# A minibinder against a CheW-like domain

The surface covered by the binder consisted of neighboring strands and a short helix, with nonpolar side chains bordered by lysines and arginines. It belongs to a CheW-like domain-containing protein from *Phragmitibacter flavus*. All structures and binding outcomes here were predicted by computation, not measured.

Target sequence: MSDFEDDGWSGTVVVFELQGMKLGVKTEVVKRVLPRVALRLGTEVVPVLEGFLELRDEWVPVVRLDRLLRLNAGEREVGLSLSLKGQLMVVRDGERTLAWGCDGEVSLRKCGAGELKVLPKDHALNHAAGWVLDGVVILEPELLLLEEERVRLKELGARMEERRSEVMSVGEEGAKDGREGA

Starting 70-residue binder: MSKETRDKLMEVLLQFGDFEFEDNGVNIRVSEDSSVFFNLETGEIELVSGDISEEELKEIKKEFVEKIKQ

Backbone model:
Amino acid sequence: MSDFEDDGWSGTVVVFELQGMKLGVKTEVVKRVLPRVALRLGTEVVPVLEGFLELRDEWVPVVRLDRLLRLNAGEREVGLSLSLKGQLMVVRDGERTLAWGCDGEVSLRKCGAGELKVLPKDHALNHAAGWVLDGVVILEPELLLLEEERVRLKELGARMEERRSEVMSVGEEGAKDGREGA
Amino acid sequence: MSKETRDKLMEVLLQFGDFEFEDNGVNIRVSEDSSVFFNLETGEIELVSGDISEEELKEIKKEFVEKIKQ
Repeated sequence: MSDFEDDGWSGTVVVFELQGMKLGVKTEVVKRVLPRVALRLGTEVVPVLEGFLELRDEWVPVVRLDRLLRLNAGEREVGLSLSLKGQLMVVRDGERTLAWGCDGEVSLRKCGAGELKVLPKDHALNHAAGWVLDGVVILEPELLLLEEERVRLKELGARMEERRSEVMSVGEEGAKDGREGA
Repeated sequence: MSKETRDKLMEVLLQFGDFEFEDNGVNIRVSEDSSVFFNLETGEIELVSGDISEEELKEIKKEFVEKIKQ
């Protein structure tokens, strides 16, 4: 088992809710937590993508984590999330950045040596996690997306930046034309 | 920032609900109009935006410093 070093791991896990389920990530992958805000949509509908979060000079994809985890908690409409409740969690995905929504409180849970258990191979979330702590499945962000999906999301983010630059130019010209009706 | 420091800081950071890790510190939104930066290199807290009293900055700094010492 290549994961036997994690049997001795100790540290802290950030615990959040998704559709009534408690999930976690190790603190070292968390870059930011913020209140949910309205997201920017691209021109293309992508089932696993909720939208983009503009952080400083970066367009961060906000994914539908329930879709990536293949949850059967009812069918969901594809579209813009209009909820302003909950939080967004921004995590490291290797050299990339990824985000998702959290439904409830984000909290901490300490993990002593030996408390982290291997997630059974037949567990429904085994494709996205290797460990569990007291019934909380510990997600590994690097397991959530295929490389093709990462490349695609990066391409869509670049298009978001192009659109922003184009809209700023059009808005400036529109104001110059005085089409506001004043 | 060490793993130990990050874990300890996280206990305080989650109370604010809007924070971002940087290489040398943490940006924290402390109210709708105000944000601060806790500089781990200096151990000081800096007002980034808004209007926060010296007493409040001192209390925030105290929380972070005490947590790190644990």

The binder's first helix lay across target Thr27, Val30 and Val106 to Leu108, while its first strand paired with target Lys31 to Val33. Each design was made from, and compared with, the best sequence so far, called the parent sequence.

## The first strand and its neighboring helix

The first design was G17A/D18E. Binder Gly17 had made a backbone hydrogen bond to target Gln87, while Asp18 formed a salt bridge with target Arg32 and lay against Leu34 and Pro35. These swaps were predicted to be very unfavorable to binding. Glu18 kept the salt bridge but left Pro35, and Ala17 lost the hydrogen bond. The loop may need glycine's flexibility, aspartate's shorter reach, or both.

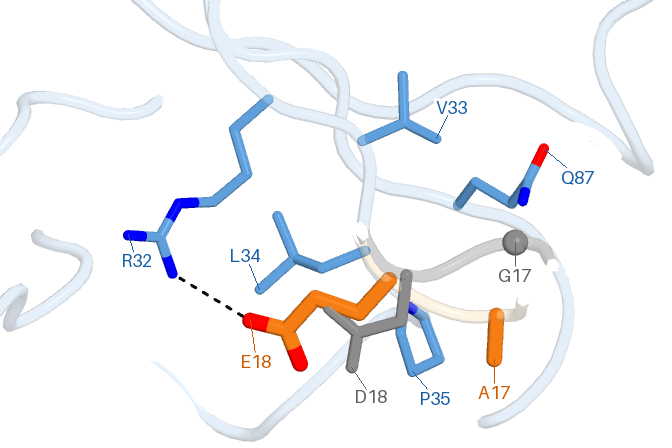
G17A/D18E near target Arg32, Pro35 and Gln87, with old side chains gray, new ones orange and target residues blue. In every panel, a dashed line is a polar contact in that particular model; the text goes by what most predictions agree on, which may be fewer bonds.

In M10F/F19N/E22Y, binder Met10 had touched target Thr27, Val30 and Leu108, Phe19 had met target Val33 through both backbone and side chain, and Glu22 had paired with target Arg56. The swaps likely made a far looser binder. No reliable bound structure emerged. Placing polar asparagine against valine was one plausible cause.

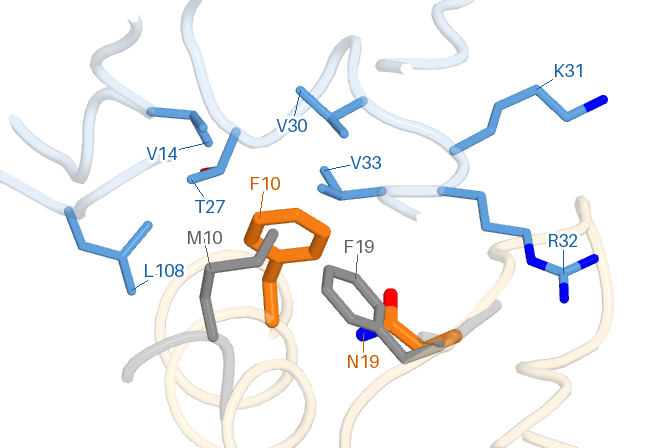
M10F and F19N near target Thr27, Val30, Val33 and Leu108.

F19V/F21W changed the binder phenylalanines whose backbones bonded to target Val33 and Lys31. This variant showed sharply reduced predicted binding. Both backbone pairings survived, but Val19 no longer packed against Val33. Trp21 spread over target Val30 to Val33, while binder Lys3, Arg6 and Asp7 each lost a contact, suggesting that the redistributed bulk had disturbed the helix.

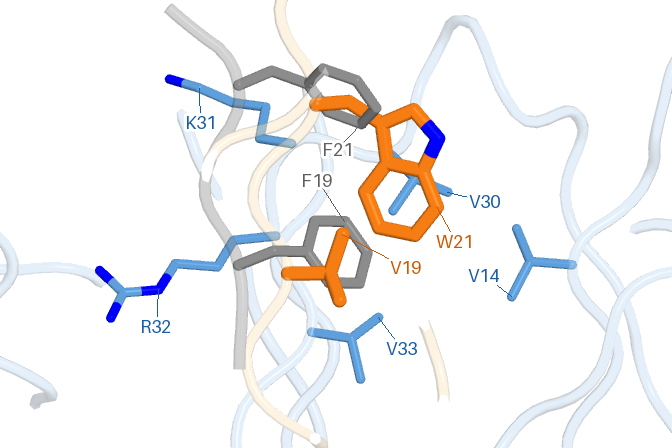
F19V/F21W beside target Val30 to Val33.

E11Q/F19T altered binder Glu11, which touched target Leu108 and formed a salt bridge with Lys110, along with Phe19 over target Val33. Predicted affinity sank far below that of the parent sequence. The binder's placement became uncertain, perhaps because a charge pair and an aromatic ring were removed together.

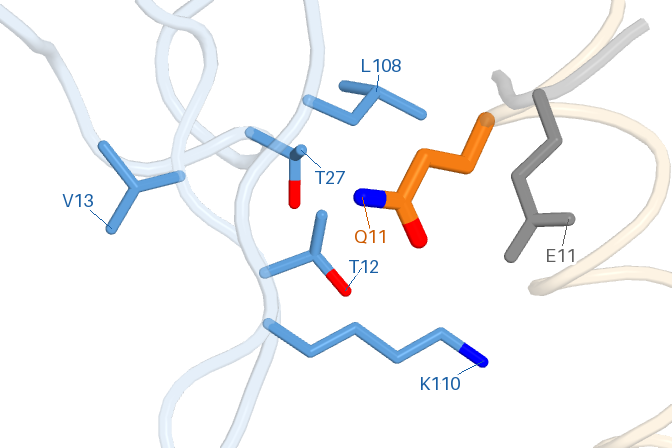
E11Q near target Leu108 and Lys110, with the variant overlaid on the earlier design's pose.

M10H/D18E/F19A replaced the binder's contacts with target Val30 and Leu108, with Arg32, and with Val33, respectively. The expected result was much weaker binding. No dependable complex was obtained. Histidine is more polar than methionine and alanine much smaller than phenylalanine, so nonpolar packing may have suffered in both helix and strand.

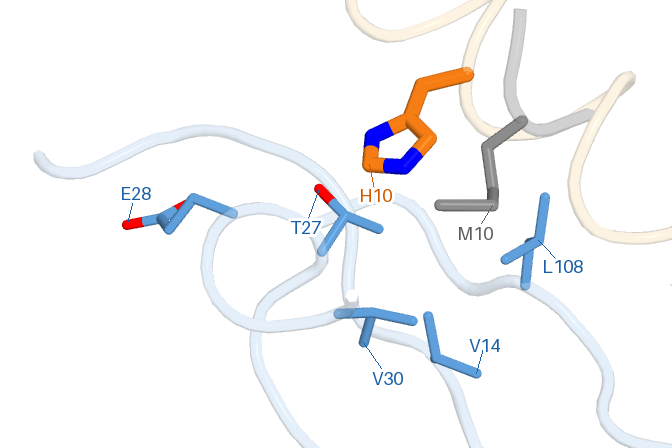
M10H near target Thr27, Val30 and Leu108.

In R6M/E11F/D18Y, binder Arg6 had touched target Thr27 and hydrogen-bonded to the Val30 backbone, while Glu11 and Asp18 had paired with target Lys110 and Arg32. The combination appeared highly unfavorable in the model. It gave no trustworthy pose, and none of the replacements could have supplied the original salt bridges.

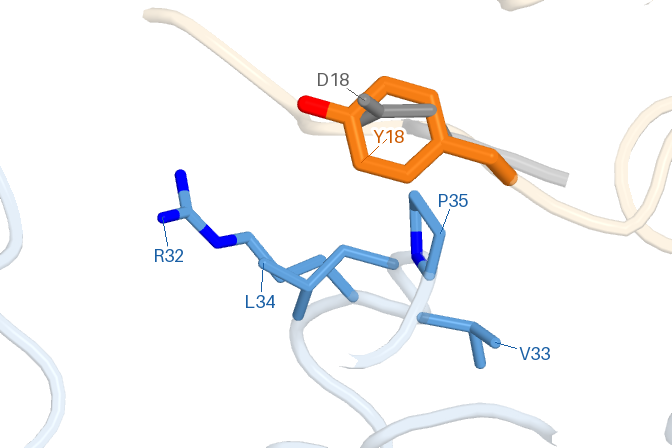
D18Y beside target Arg32 to Pro35.

## The second strand and the helices

N27Y/F64L changed binder Asn27, which only grazed target Arg56, and Phe64, which had no lasting target contact. The pair likely made a tighter binder and became the parent sequence. Tyr27 lay against Arg56, and binder Glu20 gained contact with target Lys31. Aromatic rings pack well against arginine, but Leu64 could also have helped through the binder's own fold.

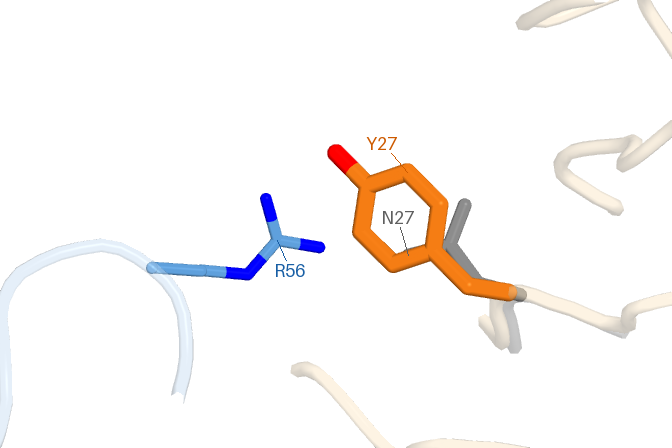
N27Y beside target Arg56.

M10I/L14R/D18L changed binder Met10 near target Val30, Leu14 on target Val106 to Leu108, and Asp18 beside target Arg32. Modelled binding fell steeply. No convincing arrangement was found, possibly because a charge entered a nonpolar patch while another left a salt bridge.

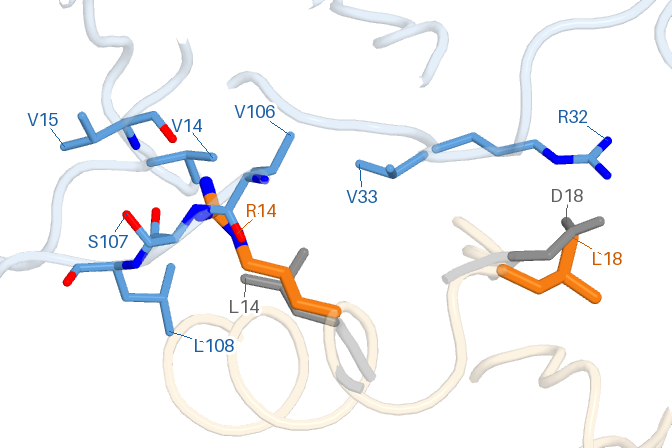
L14R and D18L near target Arg32 and Val106 to Leu108, with the variant overlaid on the earlier design's pose.

L14I/E41N/E59R combined a swap at that same Val106 to Leu108 patch with changes to binder Glu41 and Glu59, neither in steady contact with the target. Predicted affinity rose, and this design became the parent sequence. Ile14 touched the same residues as leucine, while binder Asp7 lost a hydrogen bond to target Thr12 and Glu20 left target Lys31. The contacts did not explain the gain.

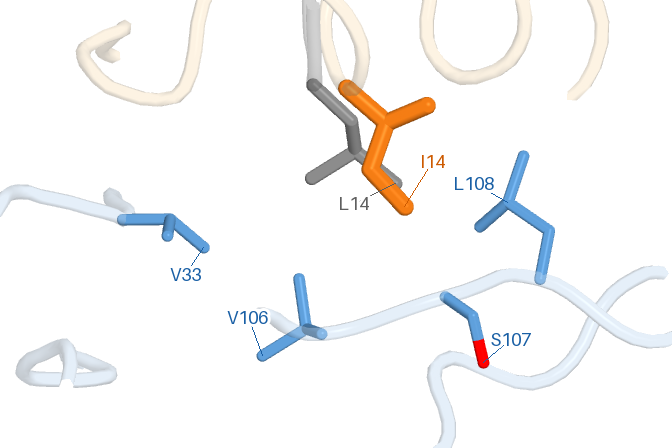
L14I against target Val106, Ser107 and Leu108.

## The nonpolar center

F19Y/F21L revisited the binder residues paired with target Val33 and Lys31. Binding was expected to remain about the same, so the parent sequence stayed. Tyr19 still packed on Val33 and Leu21 kept the backbone bond, although binder Arg6 and Met10 lost contacts with target Val30, and Glu20 lost its salt bridge to target Arg32. Tyrosine's ring probably stood in for phenylalanine's, while position 21 apparently needed no ring.

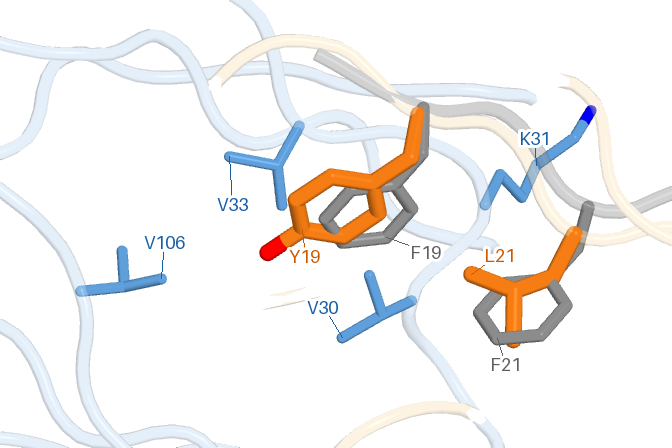
F19Y/F21L near target Val30, Lys31 and Val33.

M10F/I14L/I68L changed binder Met10 and Ile14, which flanked target Leu108, and Ile68, which made no steady target contact. The swaps seemed inconsequential for predicted binding and were not retained. Phe10 kept methionine's partners and also reached target Val14, whereas Leu14 lost target Val106. This tolerance suggested that Phe10 alone had not caused the drop with M10F/F19N/E22Y.

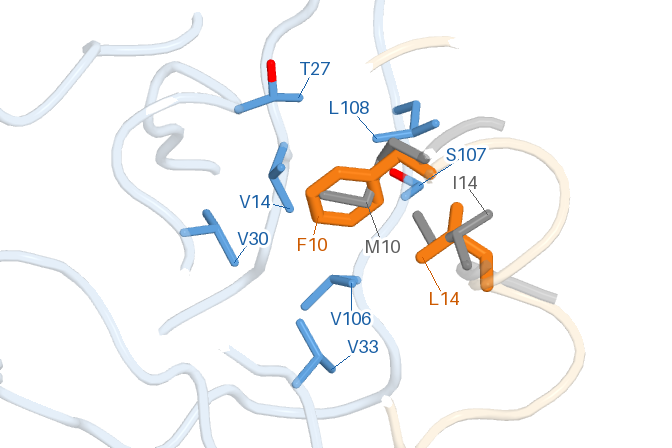
M10F and I14L near target Val14, Val30 and Val106 to Leu108.

In D7N/F19S/E22S, binder Asp7 had hydrogen-bonded to target Thr27 and the Thr12 backbone, Phe19 had covered target Val33, and Glu22 had by then only brushed target Arg56. The result was likely a much looser binder. Its position could not be established. Serine could hardly replace the ring, and neutral asparagine may have weakened the hydrogen bonds.

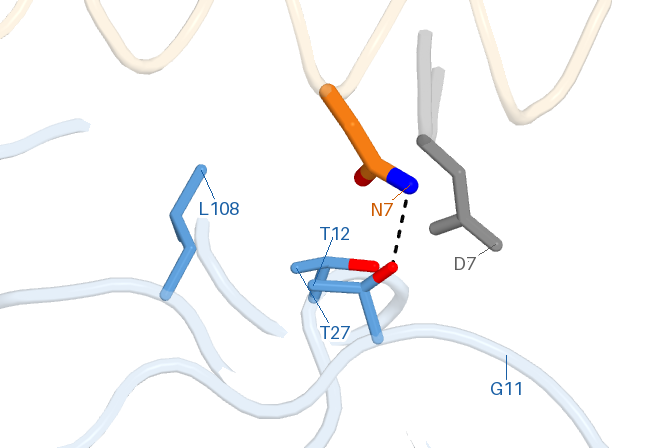
D7N near target Thr12 and Thr27.

D7M/I14V/F19H again changed the binder residues facing target Thr12 and Val33, along with Ile14 against target Val106 to Leu108. Computed binding was greatly reduced. No reliable complex formed. Methionine lacks aspartate's hydrogen-bonding oxygens, valine is shorter than isoleucine, and histidine is more polar than phenylalanine, so any of them might have contributed.

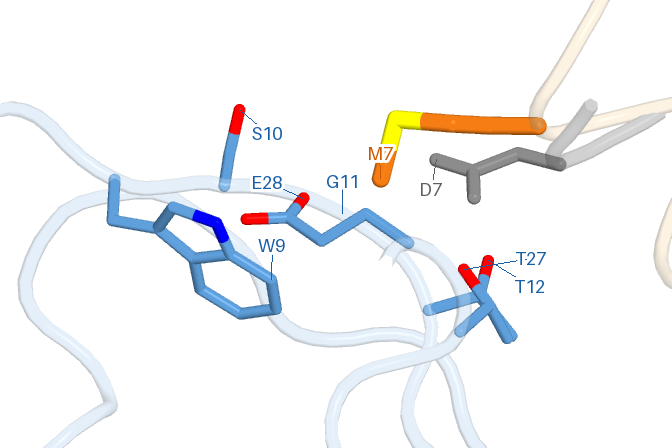
D7M near target Thr12 and Thr27.

I14R/F19L replaced the binder side chains resting on target Val106 to Leu108 and on Val33. Predicted affinity dropped far below that of the parent sequence. The binding mode was again unresolved. Arginine probably suited the nonpolar patch poorly, so this design could not show whether leucine alone would serve at position 19.

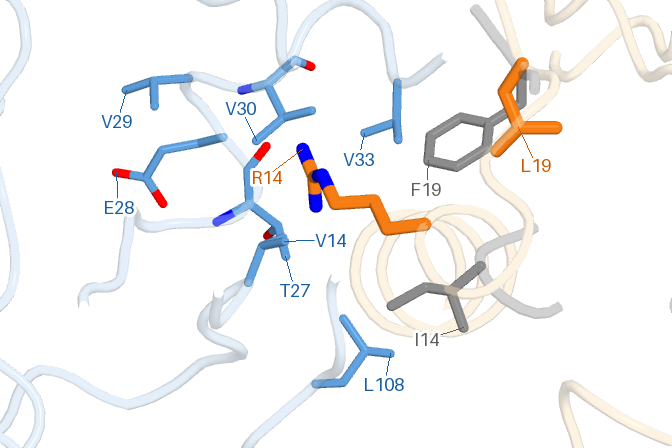
I14R/F19L near target Val30, Val33 and Leu108, with the variant overlaid on the earlier design's pose.

## The charged margins

Q15K/Y27N/R59E removed binder Tyr27 from target Arg56 and changed Gln15 and Arg59, neither a steady target contact. The model left binding essentially unchanged, and the parent sequence was kept. Asn27 only skimmed Arg56, while binder Met10 gained contact with target Val14. Since two earlier swaps were reversed without evident cost, neither Tyr27 nor Arg59 appeared essential.

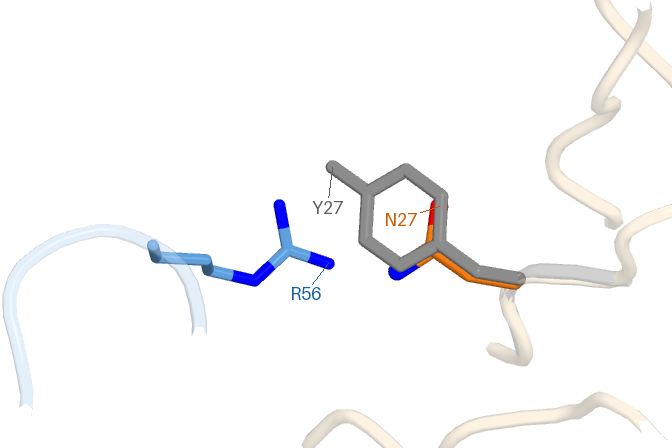
Y27N beside target Arg56.

E11D/I14E/Y27E changed binder Glu11 at target Leu108 and Lys110, Ile14 at target Val106 to Leu108, and Tyr27 at target Arg56. These swaps were predicted to be strongly unfavorable. Asp11 kept its salt bridge and Glu27 formed one with Arg56, but Asp11 left Leu108, Glu14 left Val106, and binder Met10 left target Val30. The added charge pair apparently could not compensate for lost nonpolar packing.

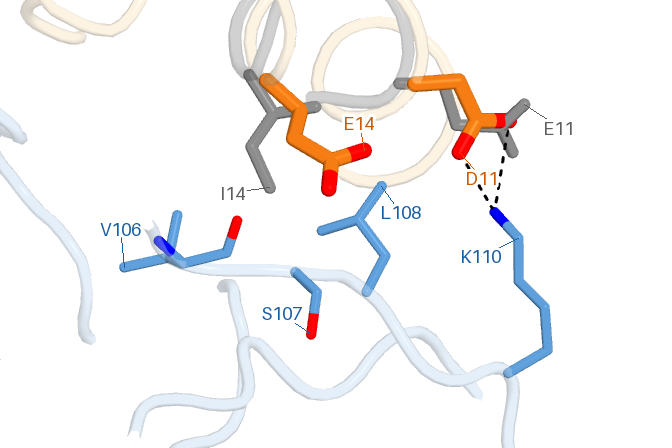
E11D and I14E near target Val106 to Leu108 and Lys110.

## What the target wants from a binder

The best design came from L14I/E41N/E59R and also carried N27Y/F64L. It was predicted to bind far better than the starting binder, with a confidently modelled interface.

Final sequence: MSKETRDKLMEVLIQFGDFEFEDNGVYIRVSEDSSVFFNLNTGEIELVSGDISEEELKRIKKELVEKIKQ

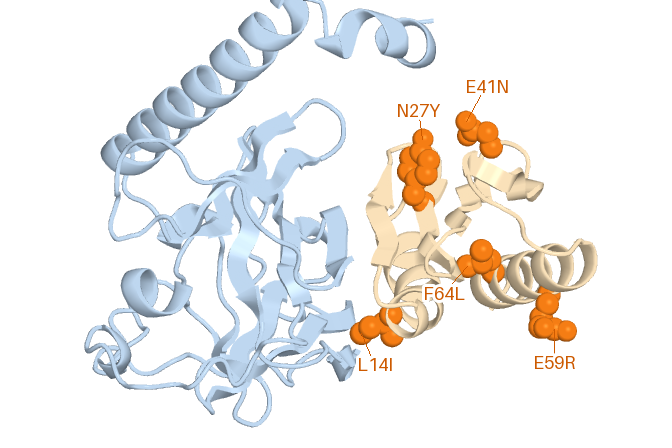
The final complex, with the target pale blue, the binder pale orange and side chains that differ from the start as orange spheres.

Because swaps always came in groups, preferences at single positions remained inferences. The predictions favored a nonpolar center, with methionine or phenylalanine at binder position 10, isoleucine or leucine at 14, and phenylalanine or tyrosine at 19, together covering target Val30, Val33 and Val106 to Leu108. Phenylalanine or leucine served at 21, whose backbone continued the strand pairing.

Around this center, they favored keeping binder Asp7 against target Thr12 and Thr27, Glu11 against Leu108 and Lys110, Gly17 by Gln87, and Asp18 against Arg32. Binder Lys3, Arg6 and Glu20 also contacted the target in the final model, though their individual importance was unresolved, and Tyr27 against target Arg56 seemed optional.

The predictions argued against a charge at binder position 14, against anything but phenylalanine or tyrosine among the residues tried at 19, and against trading nonpolar packing for an extra salt bridge.